Mutating a minibinder against a DUF4913 domain-containing protein

The starting design is a 65-residue minibinder that lays its first two helices against a DUF4913 domain-containing protein from Streptomycetaceae. All structures and changes in binding described here are computed, not measured.

Target sequence: MSAGHGEGPTLDERVRRWEWFVSEVEEGFDTTWVWEYDQDIRCRDWLHDAWPILTERIRAHYQGELDALDDRFLAATAPIRPHGAGAVANPERWWRHRYPQRVSGTRREDHLPPTWSPTPAYVEL

Starting binder: SREELARRIAIEILEWYVAKNGSSGVSDEVMADQVQAMADALGVDVEATPDNVLEAAQELLAALQ

The predicted pose of the binder on its target:
């Protein structure tokens, strides 16, 4: 018997992880972990992939909260602008084309992803 | 494929549910509806009701692996 960490359905765990990540970005994303940003956002990928196989009742149960979290994320982030070719990979995964407006920590702007332009505002936490 | 993705996600949900011994955070009626919907979509002959939902989930999971 594995010591799993889900306190409800795996769906609920993914929503809680998204909530946590949105909160971190709102407060000022810690640039110490900038290269783990892609990993942290994978919970939202899963929610997108799972959504079509859920019943309408389960979707309705979480829809309001997910919409609210998505709105908060949109408000806390800015769009990543296309570079060069201009093609946007996976446009349905809109969350992957956003970066934090507010960051914390000591990592300088030349050590952030080049797609995070203009440079986020540094805040004190 | 869409079918392969649906199967993988269904297995993840069922494995989690079975591992938690039927604790889902939603009612047994809601969970039975979910298990039945996955069984129907994946073409597996399983009958899920609120009274047997854990057993139905175990049966569906076994059929998908």
């Amino acid at each position: 018997m594995s010591a799993g960490h889900g306190e409800g359905p795996t769906l609920d765990e993914r929503v809680r992880r998204w909530e946590w990540f949105v909160s971190e970005v709102e407060e000022g994303f810690d640039t110490t972990w900038v290269w783990e940003y892609d990993q942290d956002i994978r919970c939202r990928d899963w929610l997108h992939d799972a959504w079509p196989i859920l019943t309408e009742r389960i979707r309705a149960h979480y829809q309001g909260e997910l919409d609210a979290l998505d709105d908060r994320f949109l408000a806390a982030t800015a769009p990543i602008r296309p570079h060069g070719a201009g093609a946007v990979a996976n446009p349905e995964r809109w969350w992957r084309h956003r970066y934090p407006q507010r960051v914390s920590g000591t990592r300088r702007e030349d050590h952030l992803p080049p797609t995070w332009s203009p440079t986020p505002a540094y805040v004190e936490l | 494929s869409r079918e392969e993705l649906a199967r993988r996600i269904a297995i993840e949900i069922l494995e989690w549910y079975v591992a938690k011994n039927g604790s889902s955070g939603v009612s047994d009626e809601v969970m039975a509806d979910q298990v039945q919907a996955m069984a129907d979509a994946l073409g597996v002959d399983v009958e899920a009701t609120p009274d047997n939902v854990l057993e139905a989930a175990q049966e569906l999971l076994a059929a998908l692996q």

On binder helix 1, L5 rests against target D49, and I9 sits among target W46, D49, A50 and I53. Binder E12 hydrogen bonds to W46, I13 leans on the same tryptophan, and W16 reaches P9 and T10 in a loop near the target's N terminus. On helix 2, V30 meets target R57 and I58, D33 forms a salt bridge with R57, Q34 engages the target's turn from I53 to I58, and M38 lies against I53. Each step mutates the best design so far, which we call the parent.

The first step is I13R, which is predicted to leave the binder far less able to bind the target. The isoleucine lies against target W46, whereas the arginine variant cannot be placed reliably. The likely trouble is that a long, charged side chain needs water or an acidic partner, and a hydrophobic site offers neither.

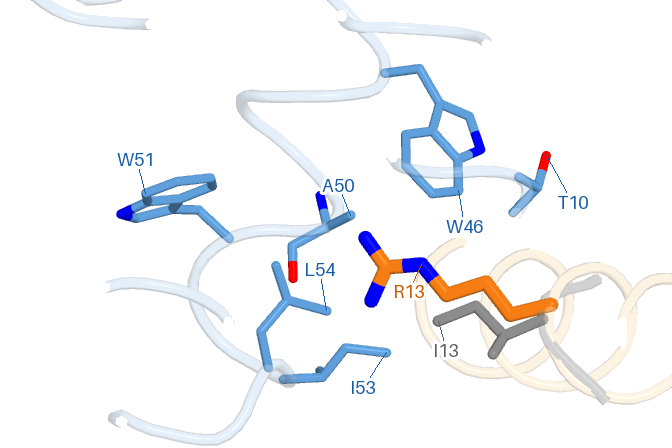
I13R laid onto the parent's pose near target W46, A50, I53 and L54, with the old side chain gray, the new one orange and target residues blue. Dashes in these pictures mark polar contacts in a single prediction; a bond that most other predictions lack is treated as absent in the text.

Following E12W, predicted affinity falls steeply relative to the parent. The glutamate on helix 1 hydrogen bonds to target W46, and with tryptophan there the binder has no dependable pose. One could imagine the two indoles stacking, but tryptophan cannot stand in for a carboxylate as a hydrogen bond acceptor.

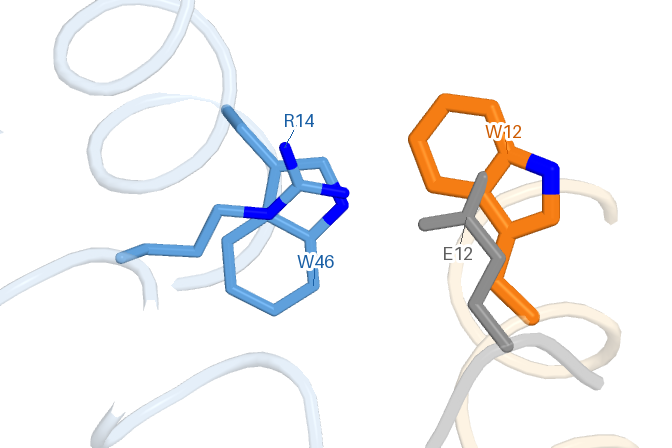
E12W with target R14 and W46.

Modelled binding strength for E12I seems much lower than for the parent, and again the placement is uncertain. With an aromatic and an aliphatic replacement both faring badly, the reasonable inference is that target W46 needs a polar partner here more than extra hydrophobic surface.

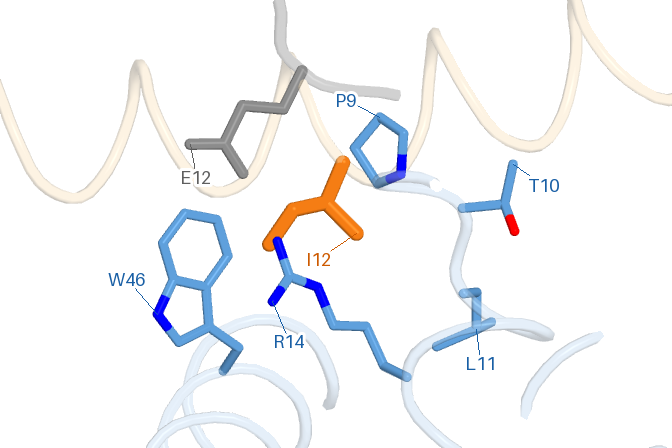
E12I with target P9, T10, L11, R14 and W46.

With G25Y, in the loop between the two helices, predicted binding persists about unchanged. The glycine has no consistent contact, while the tyrosine reaches target D12. A ring resting on an aspartate probably buys little, and the parent keeps its glycine.

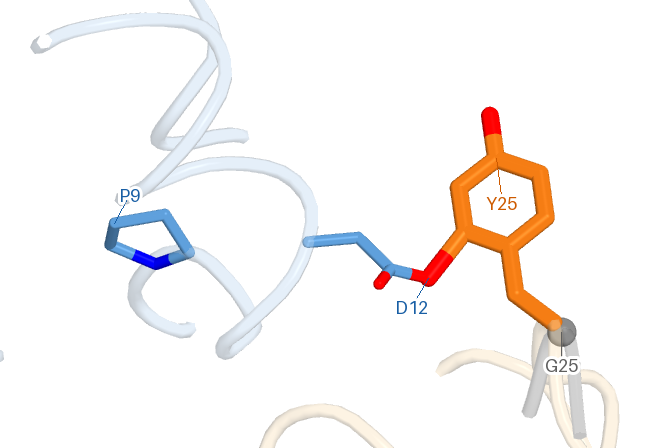
G25Y beside target P9 and D12.

A19L, late in helix 1, is expected to make the binder bind much worse. The alanine has no stable contact to lose, and the variant gives no trustworthy complex, so the contacts do not explain the result. Crowding by the larger side chain is only a guess.

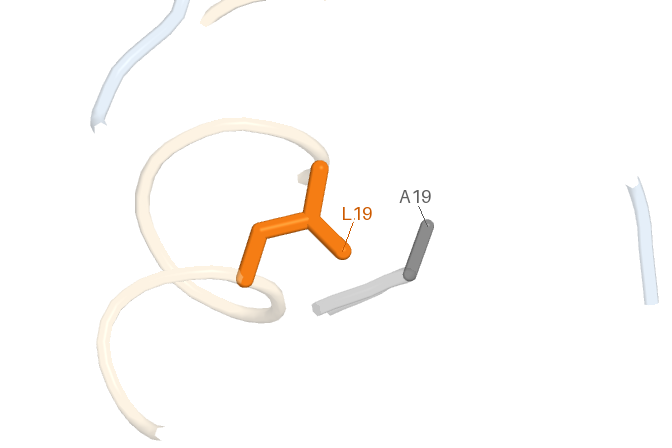
A19L laid onto the parent's pose, with no target residue near enough to draw.

On helix 2, Q34L is predicted to leave the binder much less able to bind. The glutamine does two jobs, hydrogen bonding to the backbone of target I53 and T55 while fitting against L54, T55 and I58. The leucine variant finds no convincing placement, plausibly because its side chain cannot make those bonds.

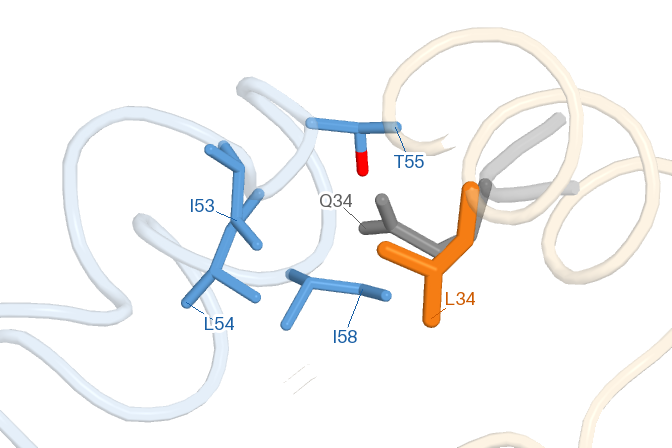
Q34L among target I53, L54, T55 and I58.

Following Q34Y, computed affinity drops sharply from the parent's, and the pose is again unresolved. Tyrosine can hydrogen bond, but its hydroxyl sits beyond a rigid ring and is unlikely to meet the target backbone where the glutamine amide does.

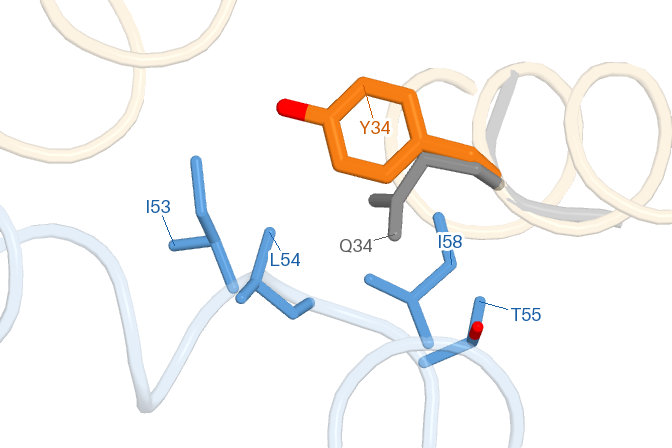
Q34Y superposed on the parent's pose at target I53, L54, T55 and I58.

Predicted binding for D33L seems far weaker than for the parent. The aspartate pairs with target R57, and the leucine variant cannot be positioned with confidence. Exchanging an acid for hydrocarbon beside an arginine probably leaves that charge in less favorable surroundings.

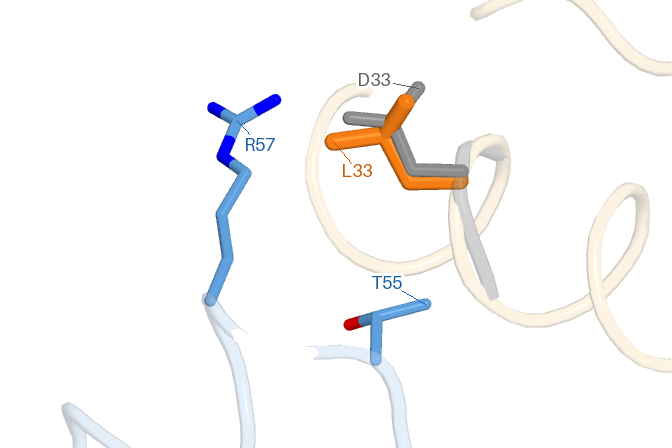
D33L laid onto the parent's pose beside target T55 and R57.

With S24G, in the binder's loop, modelled binding deteriorates. The serine only grazes target G8 and P9, and the variant has no well-defined pose, so the contacts say little. Glycine may make the loop more flexible and costlier to order. The starting design remains the parent.

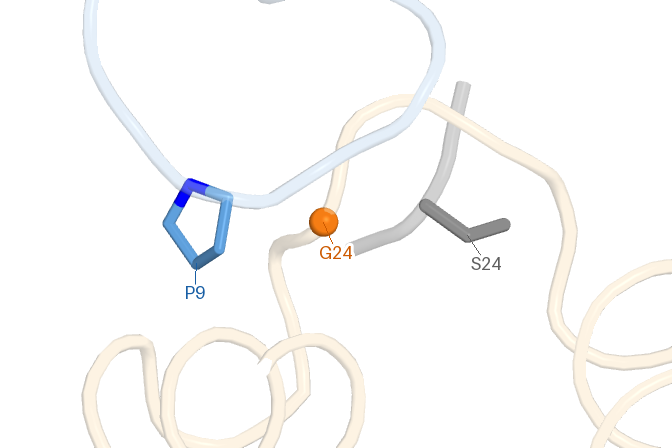
S24G near target P9.

V30L and D33E, made together on helix 2, are predicted to make the binder bind far better, and both are carried forward. Each keeps its chemistry and grows by one carbon. L30 still lies on target R57 and I58, while E33 keeps the salt bridge to R57 and now also rests along that arginine. The pose shifts, bringing binder K20 against target T10 and into a salt bridge with target E13, and binder V26 onto target Y62. The longer side chains may let the whole binder seat better, though neither mutation can be credited alone.

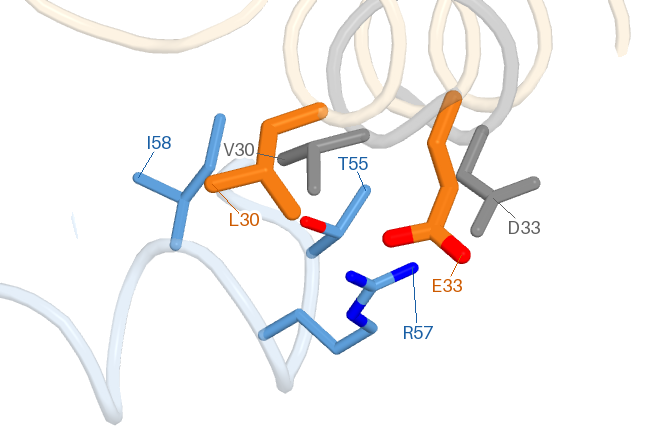
V30L and D33E with target T55, R57 and I58.

In this new parent, Q34R is expected to leave the binder far less able to bind. The glutamine was still holding the backbone of target I53 and T55, and no reliable complex emerges with arginine. Arginine is a good donor, but it is longer, charged and has no side-chain acceptor, any of which could spoil the fit.

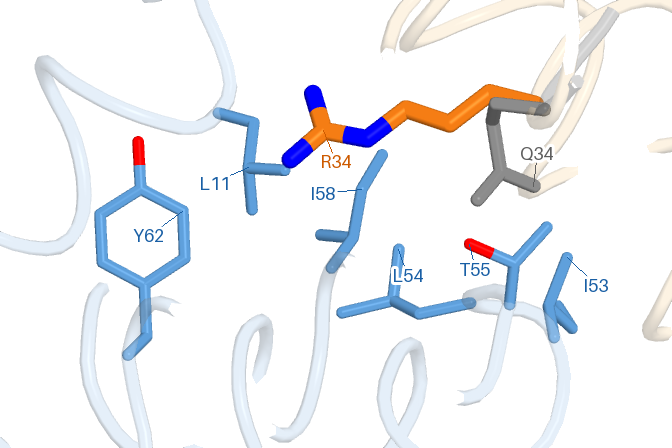
Q34R overlaid on the parent's pose near target I53, L54, T55, I58 and Y62.

Following Q34L, now made in the new parent, predicted affinity decreases greatly. This time there is a pose to inspect. Leucine keeps the packing against target L54, T55 and I58 but lacks the backbone hydrogen bonds, and binder K20 comes away from target T10. That strongly suggests that filling this space is not enough and that the amide matters.

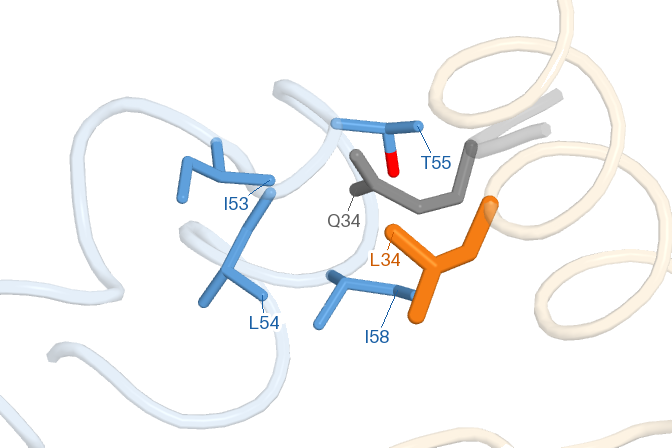
Q34L against target I53, L54, T55 and I58.

Computed binding strength for L5Y with E29R seems lower than for the parent. On helix 1, the tyrosine keeps the contact with target D49 and adds a hydrogen bond to it, while binder W16 picks up target E7. On helix 2, however, the salt bridge from E29 to target R57 gives way to two positive charges close together. Repulsion plausibly outweighs the gains, but the mutations were not separated, so L5Y cannot be judged alone.

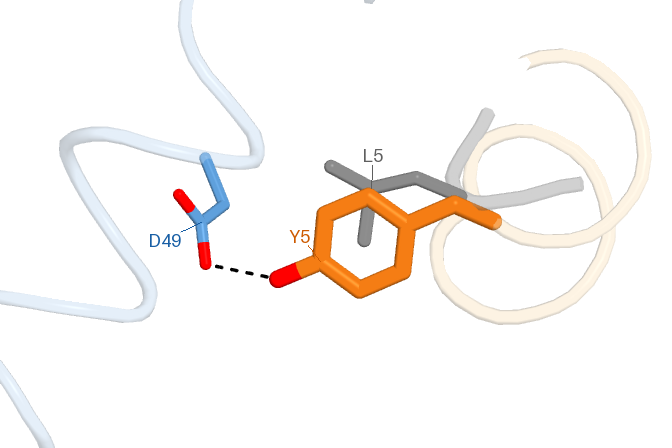
L5Y beside target D49.

With A41E, on helix 2, predicted binding improves, and this variant becomes the parent. The alanine had no persistent contact, and the glutamate merely brushes target I53. The new interactions are on binder helix 1, where R2 hydrogen bonds to the backbone of target P52 and lies against I53, and R8 forms a salt bridge with target D49. The benefit therefore looks indirect, perhaps through a repositioning of those arginines.

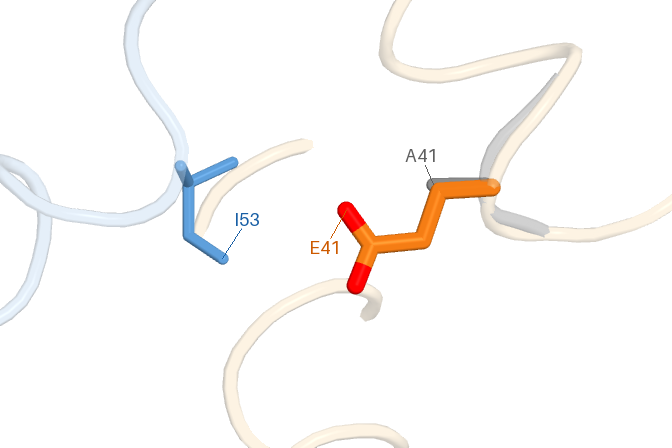
A41E near target I53.

L30M is expected to make the binder bind no differently. Methionine keeps the leucine's contacts with target R57 and I58 and extends to H61. Meanwhile binder E29 gains packing against R57 and E33 loses it. This looks like an even exchange, and the parent keeps leucine.

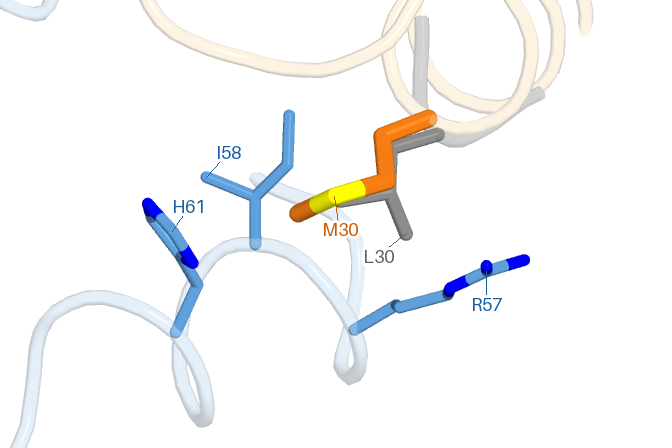
L30M with target R57, I58 and H61.

Back on helix 1, W16L is predicted to leave the binder less able to bind. In this parent the tryptophan spreads over target E7, G8 and P9, whereas leucine sits on P9 and T10. Binder K20 gains a hydrogen bond to the backbone of target G6 and binder S24 meets P9, but E33 loses its packing on target R57. The rearrangement apparently suits the complex less well despite the added contacts.

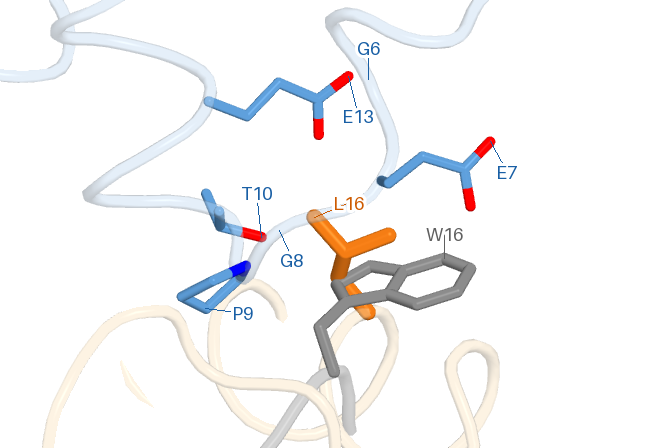
W16L with target G6 through T10 and E13.

Following W16P, predicted affinity increases over the parent's, and the proline is carried forward. It too trades target E7, G8 and P9 for P9 and T10. Since leucine touches the same residues with the opposite result, the contacts do not explain the gain, nor does simply removing the tryptophan. Proline usually disturbs a helix, but here its compact ring or a local bend may fit the target's loop.

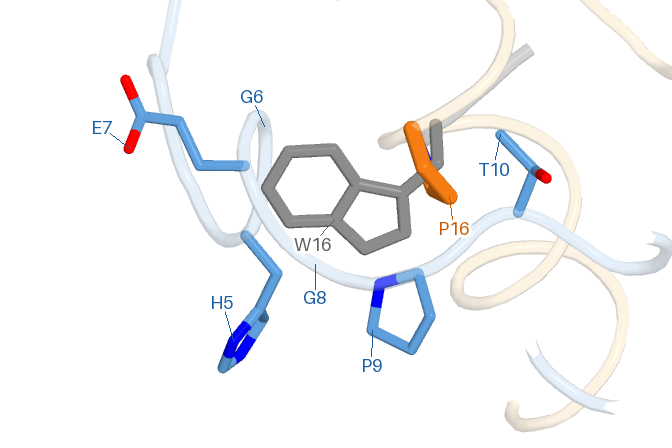
W16P with the target's loop from H5 through T10.

Modelled binding strength for L30E with E33D seems level with the parent, which stays as it is. E30 keeps contact with target R57, gives up I58 and hydrogen bonds to H61. E33 had rested on target T55 and paired with R57, but the shorter aspartate only skims them. The new hydrogen bond, along with added packing of binder E29 on R57, may offset those losses, though the separate effects are unknown.

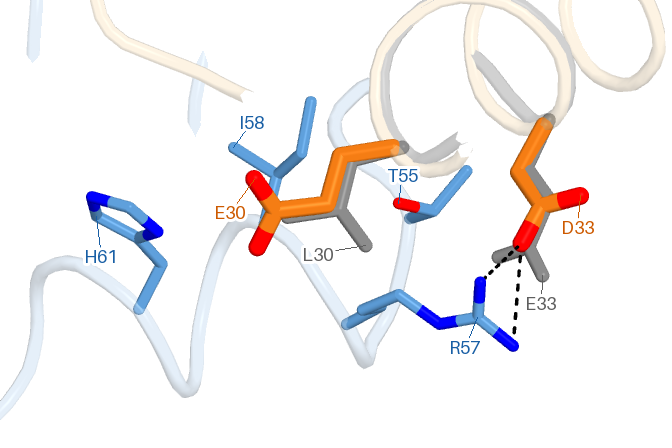
L30E and E33D with target T55, R57, I58 and H61.

With L30M, now in the parent carrying P16, predicted binding remains essentially unchanged. Methionine again adds target H61 to the contacts with R57 and I58. The extra reach may be cancelled by the cost of ordering a more flexible side chain, and leucine stays.

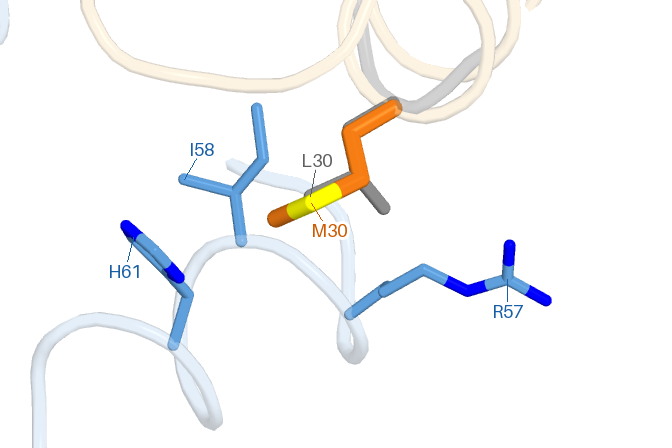
L30M beside target R57, I58 and H61.

The best design of the series carries W16P, V30L, D33E and A41E. It is predicted to bind far better than the start, and its interface is modelled with confidence.

Final binder: SREELARRIAIEILEPYVAKNGSSGVSDELMAEQVQAMADELGVDVEATPDNVLEAAQELLAALQ

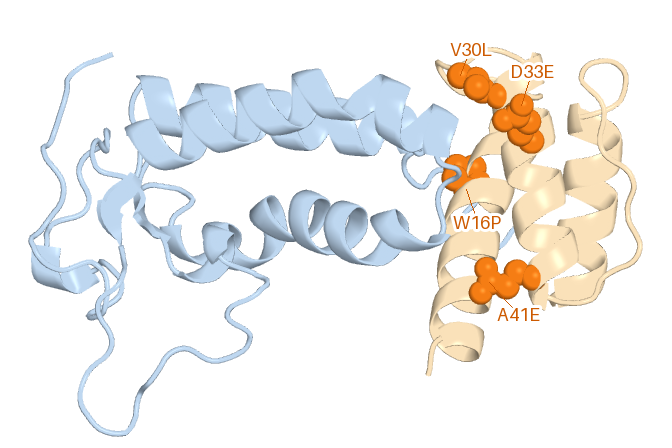
The whole final complex, with the target pale blue, the binder pale orange and the side chains that differ from the start as orange spheres.

What the predictions favor is a hydrophobic center held by well-placed polar groups. Binder L5, I9, I13 and M38 cover the target helix that bears W46, A50 and I53, and of these only I13 was mutated alone, where arginine is very costly. Position 12 favors glutamate over hydrophobic residues as the partner for target W46. Position 34 favors glutamine, which bonds to the backbone of target I53 and T55 and is not replaceable by leucine, tyrosine or arginine.

Around target R57 the predictions favor acids at binder positions 29 and 33, with L30 and E33 together much preferred to the shorter starting pair. Position 30 has some latitude, accepting methionine, or glutamate alongside D33, without gain. Leucine at 33 is best avoided, and probably a positive charge at 29.

At the edges, the predictions favor proline at binder position 16 over tryptophan, and tryptophan over leucine, with K20 reaching the same target loop and target E13. They prefer alanine to leucine at 19 and serine to glycine at 24. They also favor glutamate at 41, which comes with binder R2 and R8 engaging the target, so even positions that hardly meet the target deserve care.